# A minibinder against a Lactobacillaceae PH domain-containing protein

The target was a PH domain-containing protein from Lactobacillaceae.

Target sequence: MGFLNKIKSDFEFNKKVKSGQAYRASSSVRIDYVDKTIFVIGSITRPSRTFNFDDLKTIDKVLVHTGSNSTDYELVLFFKDGFTKRVKNLFRNQMNDLESRLKSIIEENRSSNIDEN

Starting binder: SEEEEKKNNMLETMMMLIQELMMLSMQLRIVLMMMEESGGDDPELQEAKMMLLYMMMDAMQQLYQVMQQ

This is the structural model for those sequences.
């Protein structure tokens, strides 16, 4: 994604966040409640990925030591196709909020699957 | 305590907004340099400038609201 296109994309996403349609968890993961998508931002060497809510299988919260007296948390997203995303460097409040939102998505997926059968 | 947790939450939010403003400032500087090189009348660059200013104003408004809690 080019520099100017990234600016335009960030602008449009910011408008969704202000209207309550979306959530920015970190620099690497975004949730869109209207489109029902999870956007995993790529890097120079990896393309960005867009997943539907239904593609999210589960999450795991992993305790990580980051210093002699500090403990931190990382969140790992597991998608049904085998893709995984480890979300690092979140403040604790951001981590807890993201975890809660992803758990709600997973629960809604389970409820919908039950109804389909 | 709950008061300390609320203070920490406020500080974390402020730090996030400051980091966003720093990133937006850097992007704005790049756009302004590109506009100067192109003579300043490229509509795509003008649009990008306006979008960055909007996002910076929004982040500053959020920062102001957090500070008034």
């Amino acid at each position: 994604m080019g520099f100017l296109n990234k600016i335009k994309s960030d602008f449009e996403f910011n408008k969704k966040v202000k209207s309550g349609q979306a959530y920015r968890a970190s620099s690497s993961v975004r949730i869109d409640y209207v489109d029902k998508t999870i956007f995993v931002i790529g890097s120079i060497t990896r393309p960005s990925r867009t997943f539907n809510f239904d593609d999210l299988k589960t999450i795991d919260k992993v305790l990580v030591h980051t210093g002699s007296n500090s403990t931190d948390y990382e969140l790992v997203l597991f998608f049904k196709d085998g893709f995984t995303k480890r979300v690092k460097n979140l403040f604790r409040n951001q981590m807890n909020d993201l975890e809660s939102r992803l758990k709600s998505i997973i629960e809604e997926n389970r409820s919908s699957n039950i109804d389909e059968n | 305590s709950e008061e300390e947790e609320k203070k920490n939450n406020m500080l974390e939010t402020m730090m996030m907004l400051i980091q966003e403003l720093m990133m937006l400032s850097m992007q704005l500087r790049i756009v302004l340099m590109m506009m100067e090189e192109s003579g300043g009348d490229d509509p795509e660059l003008q649009e990008a400038k306006m979008m960055l200013l909007y996002m910076m104003m929004d982040a500053m408004q959020q920062l102001y609201q957090v500070m008034q809690q």

Every structure and binding outcome described here came from computational prediction, and none was measured.

## Contacts along the target's N-terminal helix

The first round put tyrosine in place of Val31 on binder helix 1, with phenylalanine in place of Glu44 and isoleucine in place of Leu52 on helix 2. The variant was far less likely to bind, by the model. The original residues had rested on target Phe3, Leu4 and Ile7, respectively, and Glu44 had formed a salt bridge with target Lys8. No reliable complex emerged to show which change mattered.

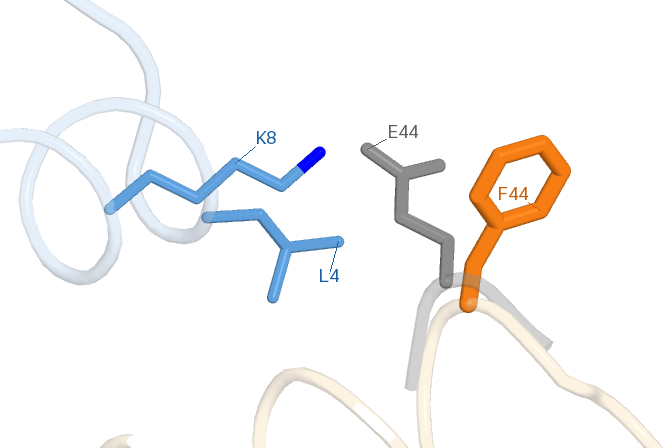
Phenylalanine in place of Glu44, overlaid on the parent's pose near target Leu4 and Lys8, with the old side chain gray, the new one orange and target residues blue. Only one of the repeated predictions is pictured each time, with dashes for its possible hydrogen bonds; some don't hold up in repeat predictions, and the text doesn't count them.

Serine in place of Met16, tryptophan in place of Met34 and leucine in place of Met55 were together predicted to be neutral. Ser16 still touched target Phe91 and now hydrogen-bonded to Gln94, while Trp34 reached target Leu4 as well as Phe3. Leu55 kept methionine's contacts with target Asp10, Phe11 and Asn14. The starting binder remained the parent sequence.

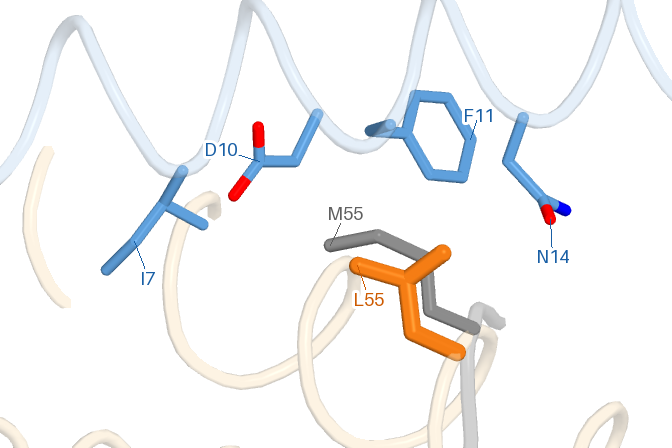
Leucine in place of Met55, beside target Ile7, Asp10, Phe11 and Asn14.

With tryptophan in place of both Glu12 and Met55, and leucine in place of Ala48, the binder severely underperformed in silico. Glu12 had hydrogen-bonded to target Asn93, and Ala48 and Met55 had lain against the target's N-terminal helix. Added bulk may have held the surfaces apart, but the variant's placement was too uncertain to tell.

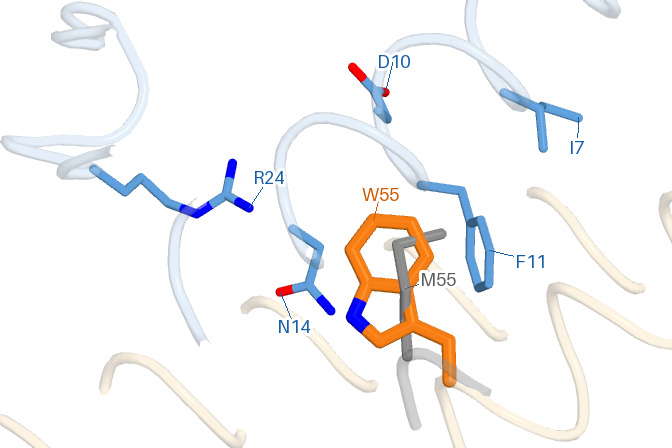
Tryptophan in place of Met55, among target Ile7, Asp10, Phe11, Asn14 and Arg24.

## The patches around target Asn93 and Phe3

The next round placed glutamate at Asn8 and arginine at Asn9, early in binder helix 1, and alanine in place of Gln61 on helix 2. It was predicted to strengthen binding. Position 8, previously without a steady partner, gained a salt bridge to target Arg92. Position 9 traded its hydrogen bond to target Asn93 for packing there and a salt bridge to Asp97, and binder Glu12 gained a hydrogen bond to the target backbone at Gln94. Position 61 made no lasting contact either way, so charge pairing was the likeliest explanation. This variant became the parent sequence.

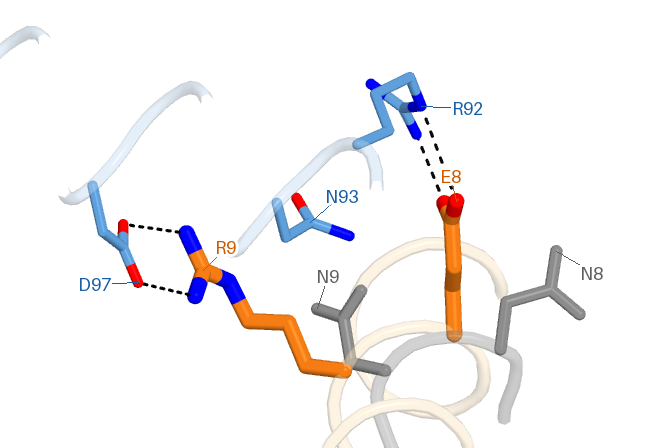
Arginine in place of Asn9 and glutamate in place of Asn8, with target Arg92, Asn93 and Asp97.

Phenylalanine in place of Ile30, tyrosine in place of Met34 and arginine in place of Ala48 were predicted to be highly deleterious. Ile30 and Met34 had pressed against target Phe3, and Ala48 against target Ile7. A long, charged side chain may not fit where a methyl group sufficed, though no dependable structure supported that inference.

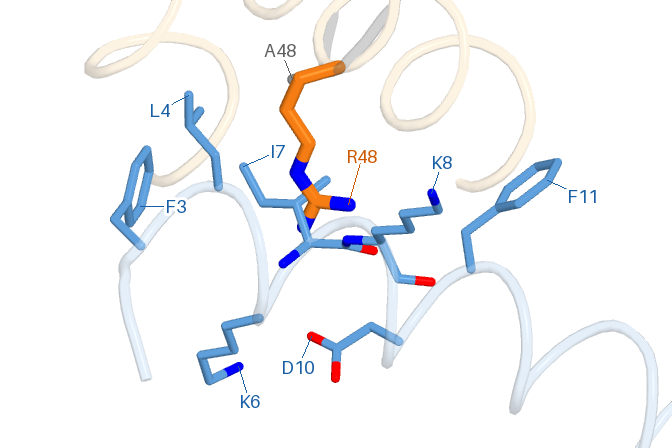
Arginine in place of Ala48, overlaid on the parent's pose near target Ile7 and its neighbors.

Alanine in place of Glu12 and tryptophan in place of Val31 were predicted to weaken binding greatly. Trp31 still met target Phe3. Ala12 kept only its contact with target Phe91, losing glutamate's hydrogen bonds to the Asn93 side chain and the backbone from Arg92 to Gln94. A carboxylate suits the exposed backbone amides at the start of a helix, so this may have removed an anchor. Binder Arg9 also lost its salt bridge.

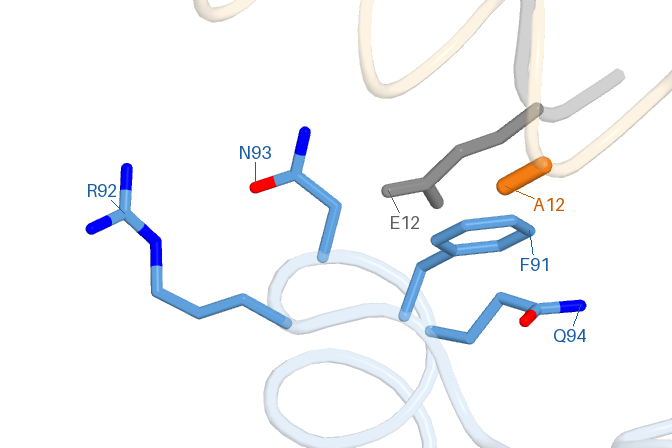
Alanine in place of Glu12, beside target Phe91, Arg92, Asn93 and Gln94.

A round combining glutamine in place of Glu12, phenylalanine in place of Leu52 and serine in place of Tyr54 left the design much less likely to bind, by the model. It removed the charge facing the target backbone, enlarged the side chain on target Ile7 and deleted the phenol that had met target Phe11 and Lys18. The resulting contacts could not be assigned reliably.

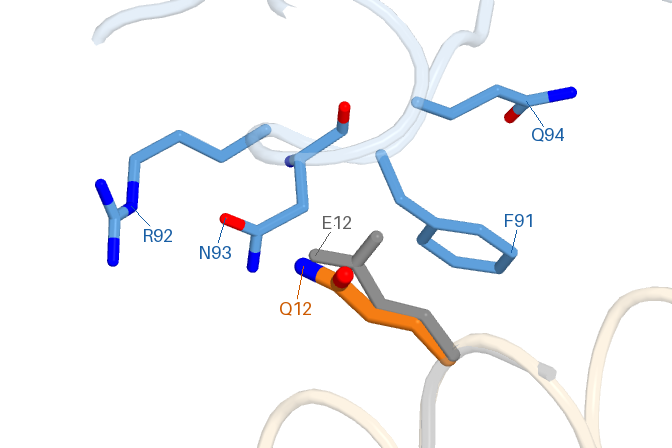
Glutamine in place of Glu12, overlaid on the parent's pose at target Phe91 through Gln94.

## The surface from target Phe3 to Asp10

Glutamine in place of Met34 and methionine in place of Leu52 roughly matched the parent sequence in silico and were not kept. Gln34 only grazed target Phe3, while Met52 preserved the contact with target Ile7. Close packing at position 34 therefore seemed dispensable.

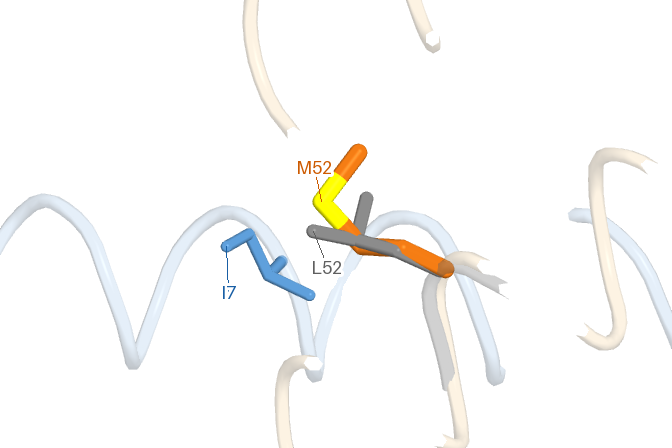
Methionine in place of Leu52, next to target Ile7.

Arginine in place of Glu20, midway along helix 1, and lysine in place of Met57, on helix 2, were predicted to boost binding greatly. Glu20 had merely brushed target Asn14 and Arg24, whereas Arg20 formed a salt bridge with target Asp10, despite the nearby positive charge of Arg24. Binder Gln19 also gained packing against target Phe91, and binder Asp58 a hydrogen bond to target Asn14. Neither residue at position 57 held a steady contact, which pointed to Arg20 without isolating it. Both swaps entered the parent sequence.

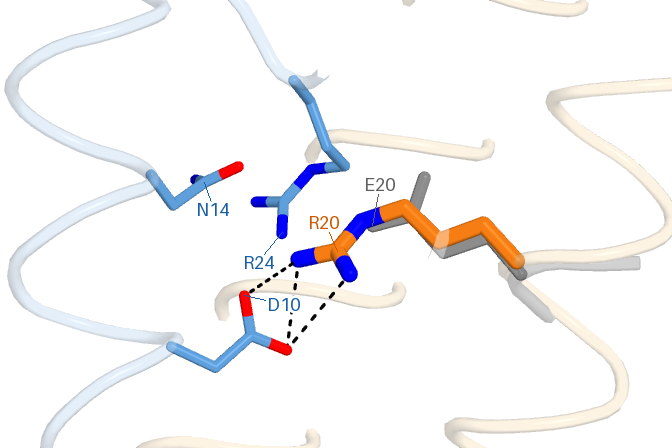
Arginine in place of Glu20, with target Asp10, Asn14 and Arg24.

## Target Phe91 and the adjoining helix

Valine in place of both Glu12 and Leu52, with tryptophan in place of Asp58, was predicted to diminish binding sharply. Val12 touched target Phe91 and Gln94 but could not replace glutamate's hydrogen bonds. Val52 stayed on target Ile7, while Trp58 lay against target Lys18 without aspartate's salt bridge or its hydrogen bond to Asn14. Nonpolar contact apparently compensated poorly for these polar links.

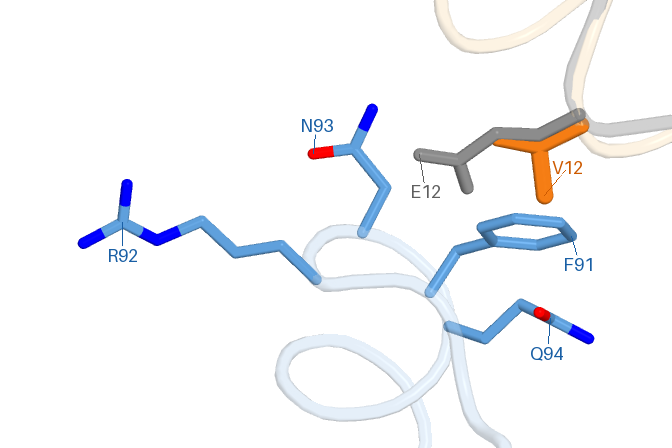
Valine in place of Glu12, beside target Phe91 through Gln94.

Lysine in place of Gln19 and leucine in place of Met55 left predicted binding about unchanged. Lys19 stayed against target Phe91 and added a hydrogen bond to the backbone of Asn89, and Leu55 again reproduced methionine's contacts. The extra bond brought no evident gain, and the parent sequence stood.

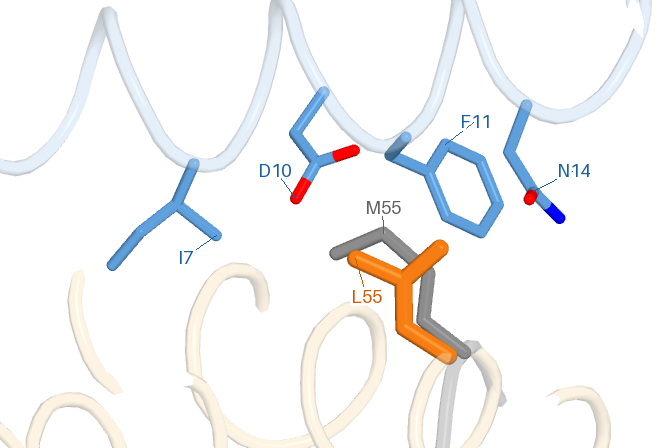
Leucine in place of Met55, with target Ile7, Asp10, Phe11 and Asn14.

The variant with leucine in place of Glu12 and tyrosine in place of Glu47 underperformed by a wide margin in silico. Leu12 met target Asn93 and Gln94 without hydrogen bonding. On helix 2, Tyr47 gave up the salt bridge to target Lys8 and found no stable partner. Binder Met16 and Gln19 also slipped off target Phe91.

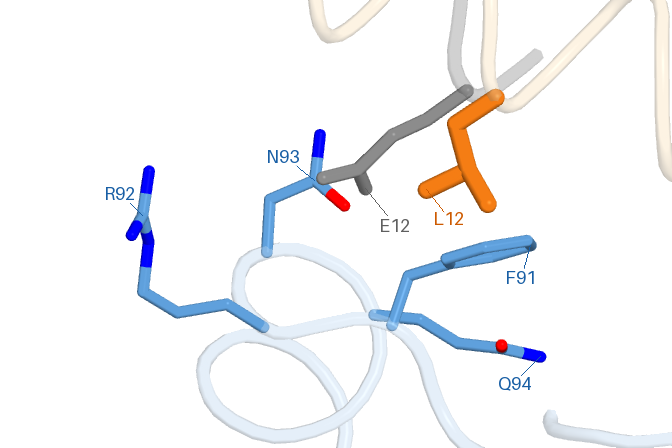
Leucine in place of Glu12, near target Phe91 through Gln94.

Glutamine in place of Glu12, this time with lysine in place of Ala48, was predicted to be strongly deleterious. No trustworthy binding geometry was obtained. Either the lost charge near target Asn93 or crowding at target Ile7 could have been responsible.

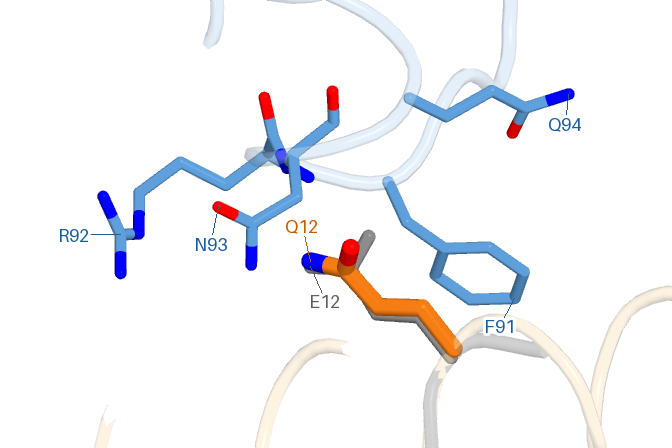
Glutamine in place of Glu12, superimposed on the parent's pose beside target Phe91 through Gln94.

Isoleucine in place of Glu8 and aspartate in place of Arg9 were predicted to weaken binding. The salt bridges to target Arg92 and Asp97 disappeared. Ile8 only skimmed target Asn93, and although Asp9 hydrogen-bonded to that residue, binder Glu12 lost a hydrogen bond to it. The result supported a role for complementary charges here.

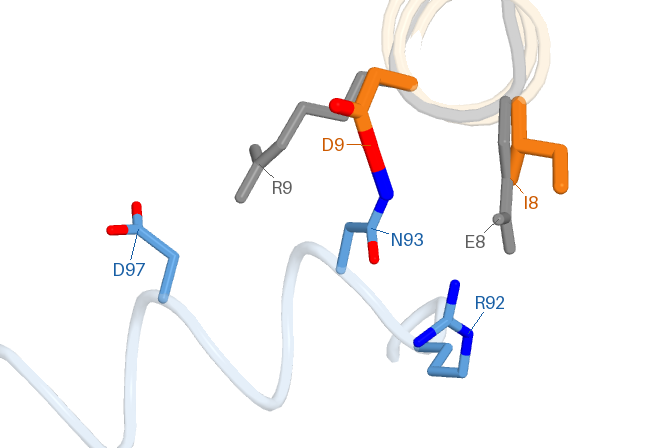
Aspartate in place of Arg9 and isoleucine in place of Glu8, with target Arg92, Asn93 and Asp97.

## Binder helix 2 and the middle of helix 1

With glutamate in place of Gln19 and asparagine in place of Ala48, the design was far less likely to bind, by the model. The old residues had contacted target Phe91 and Ile7, respectively, and the variant could not be placed with confidence. Every larger residue tried at position 48 had shared this result, suggesting a tight space, though always alongside other swaps.

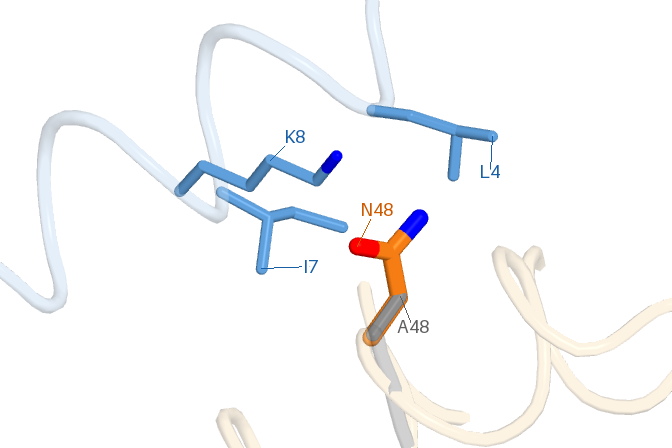
Asparagine in place of Ala48, overlaid on the parent's pose near target Leu4, Ile7 and Lys8.

Valine in place of Met23 and leucine in place of Met51 were predicted to be neutral and were set aside. Val23 gave up a marginal contact with target Asp10, and Leu51 covered target Lys8 and Phe11 as methionine had. Binder Met55 lost contact with target Asn14 at no apparent cost.

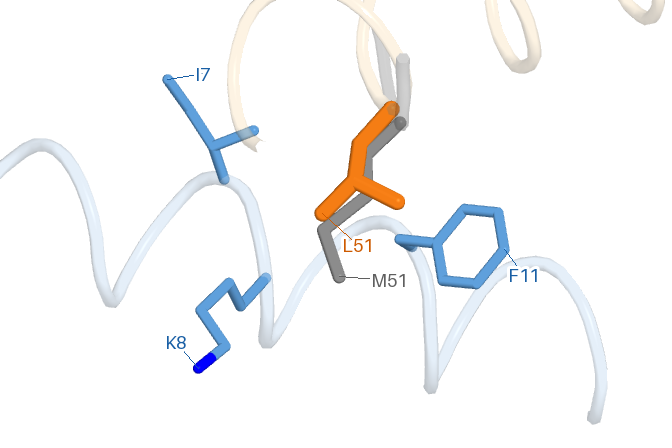
Leucine in place of Met51, beside target Ile7, Lys8 and Phe11.

A round with arginine in place of Met23 and proline in place of Asp58 underperformed in silico. Arg23 gained a salt bridge to target Asp10 but sat near the similarly charged Arg24. Pro58 lost the polar links to target Asn14 and Lys18, and binder Tyr54 lost its hydrogen bond to that lysine. Proline may also have distorted helix 2.

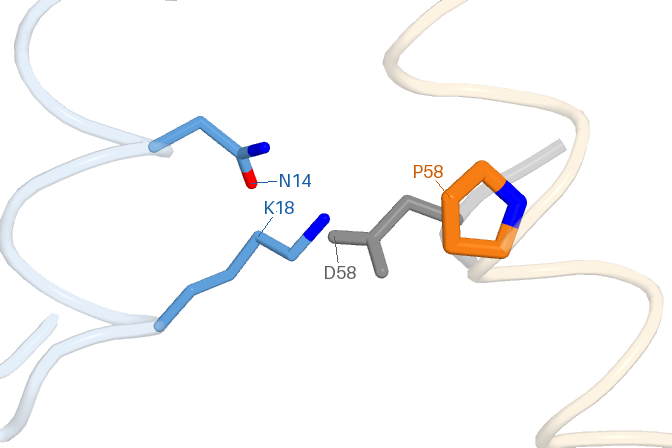
Proline in place of Asp58, with target Asn14 and Lys18.

Alanine in place of Glu4, arginine in place of Gln19 and glutamine in place of Tyr54 left the design about as likely to bind, by the model. Position 4 made no steady contact before or after. Arg19 kept target Phe91 and, like lysine, hydrogen-bonded to the Asn89 backbone. Gln54 still touched target Phe11 but lacked tyrosine's bond to Lys18. These swaps were not retained.

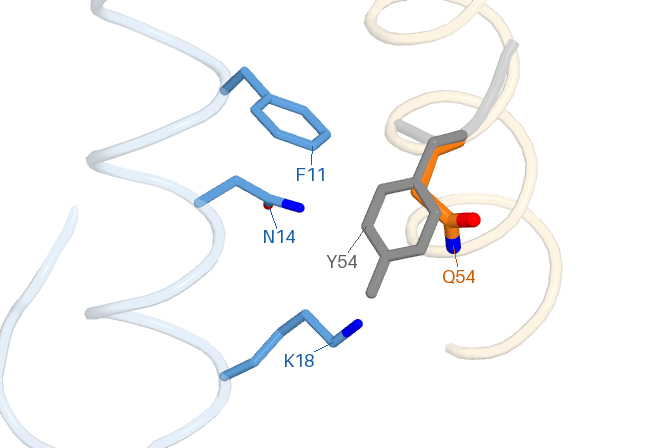
Glutamine in place of Tyr54, near target Phe11, Asn14 and Lys18.

## The whole interface

The best design carried Glu8, Arg9, Arg20, Lys57 and Ala61. It far outperformed the starting binder in silico, and its interface was predicted with confidence.

Final binder: SEEEEKKERMLETMMMLIQRLMMLSMQLRIVLMMMEESGGDDPELQEAKMMLLYMMKDAMAQLYQVMQQ

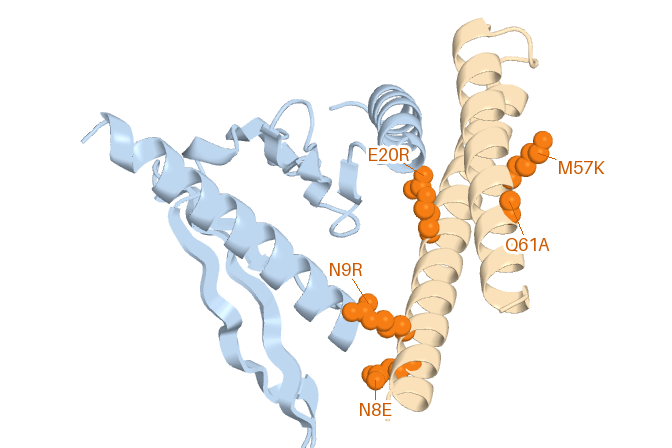
The final complex, with the target pale blue, the binder pale orange and side chains that differ from the start as orange spheres.

The predictions favored specific polar pairings around a snug nonpolar surface. On binder helix 1, they favored glutamate at position 12 against the target backbone from Arg92 to Gln94. Every variant lacking it fared far worse, although each carried other swaps. They also favored glutamate at 8 and arginine at 9 and 20, opposite target Arg92, Asp97 and Asp10. On helix 2, the best design retained acidic residues at 47 and 58, opposite target Lys8 and Lys18.

Modelled packing came from binder Met15, Met16 and Gln19 on target Phe91, Ile30 and Val31 on target Phe3, Ala48 and Leu52 on target Ile7, and Met51, Tyr54 and Met55 on target Phe11. Leucine was tolerated at binder positions 51 and 55, methionine at 52, basic residues at 19, and tryptophan or glutamine at 34. With the caution that no swap was tested alone, the predictions argued against replacing Glu12, enlarging Ala48, putting a large aromatic at 31, or giving up the charges at 8, 9, 47 and 58.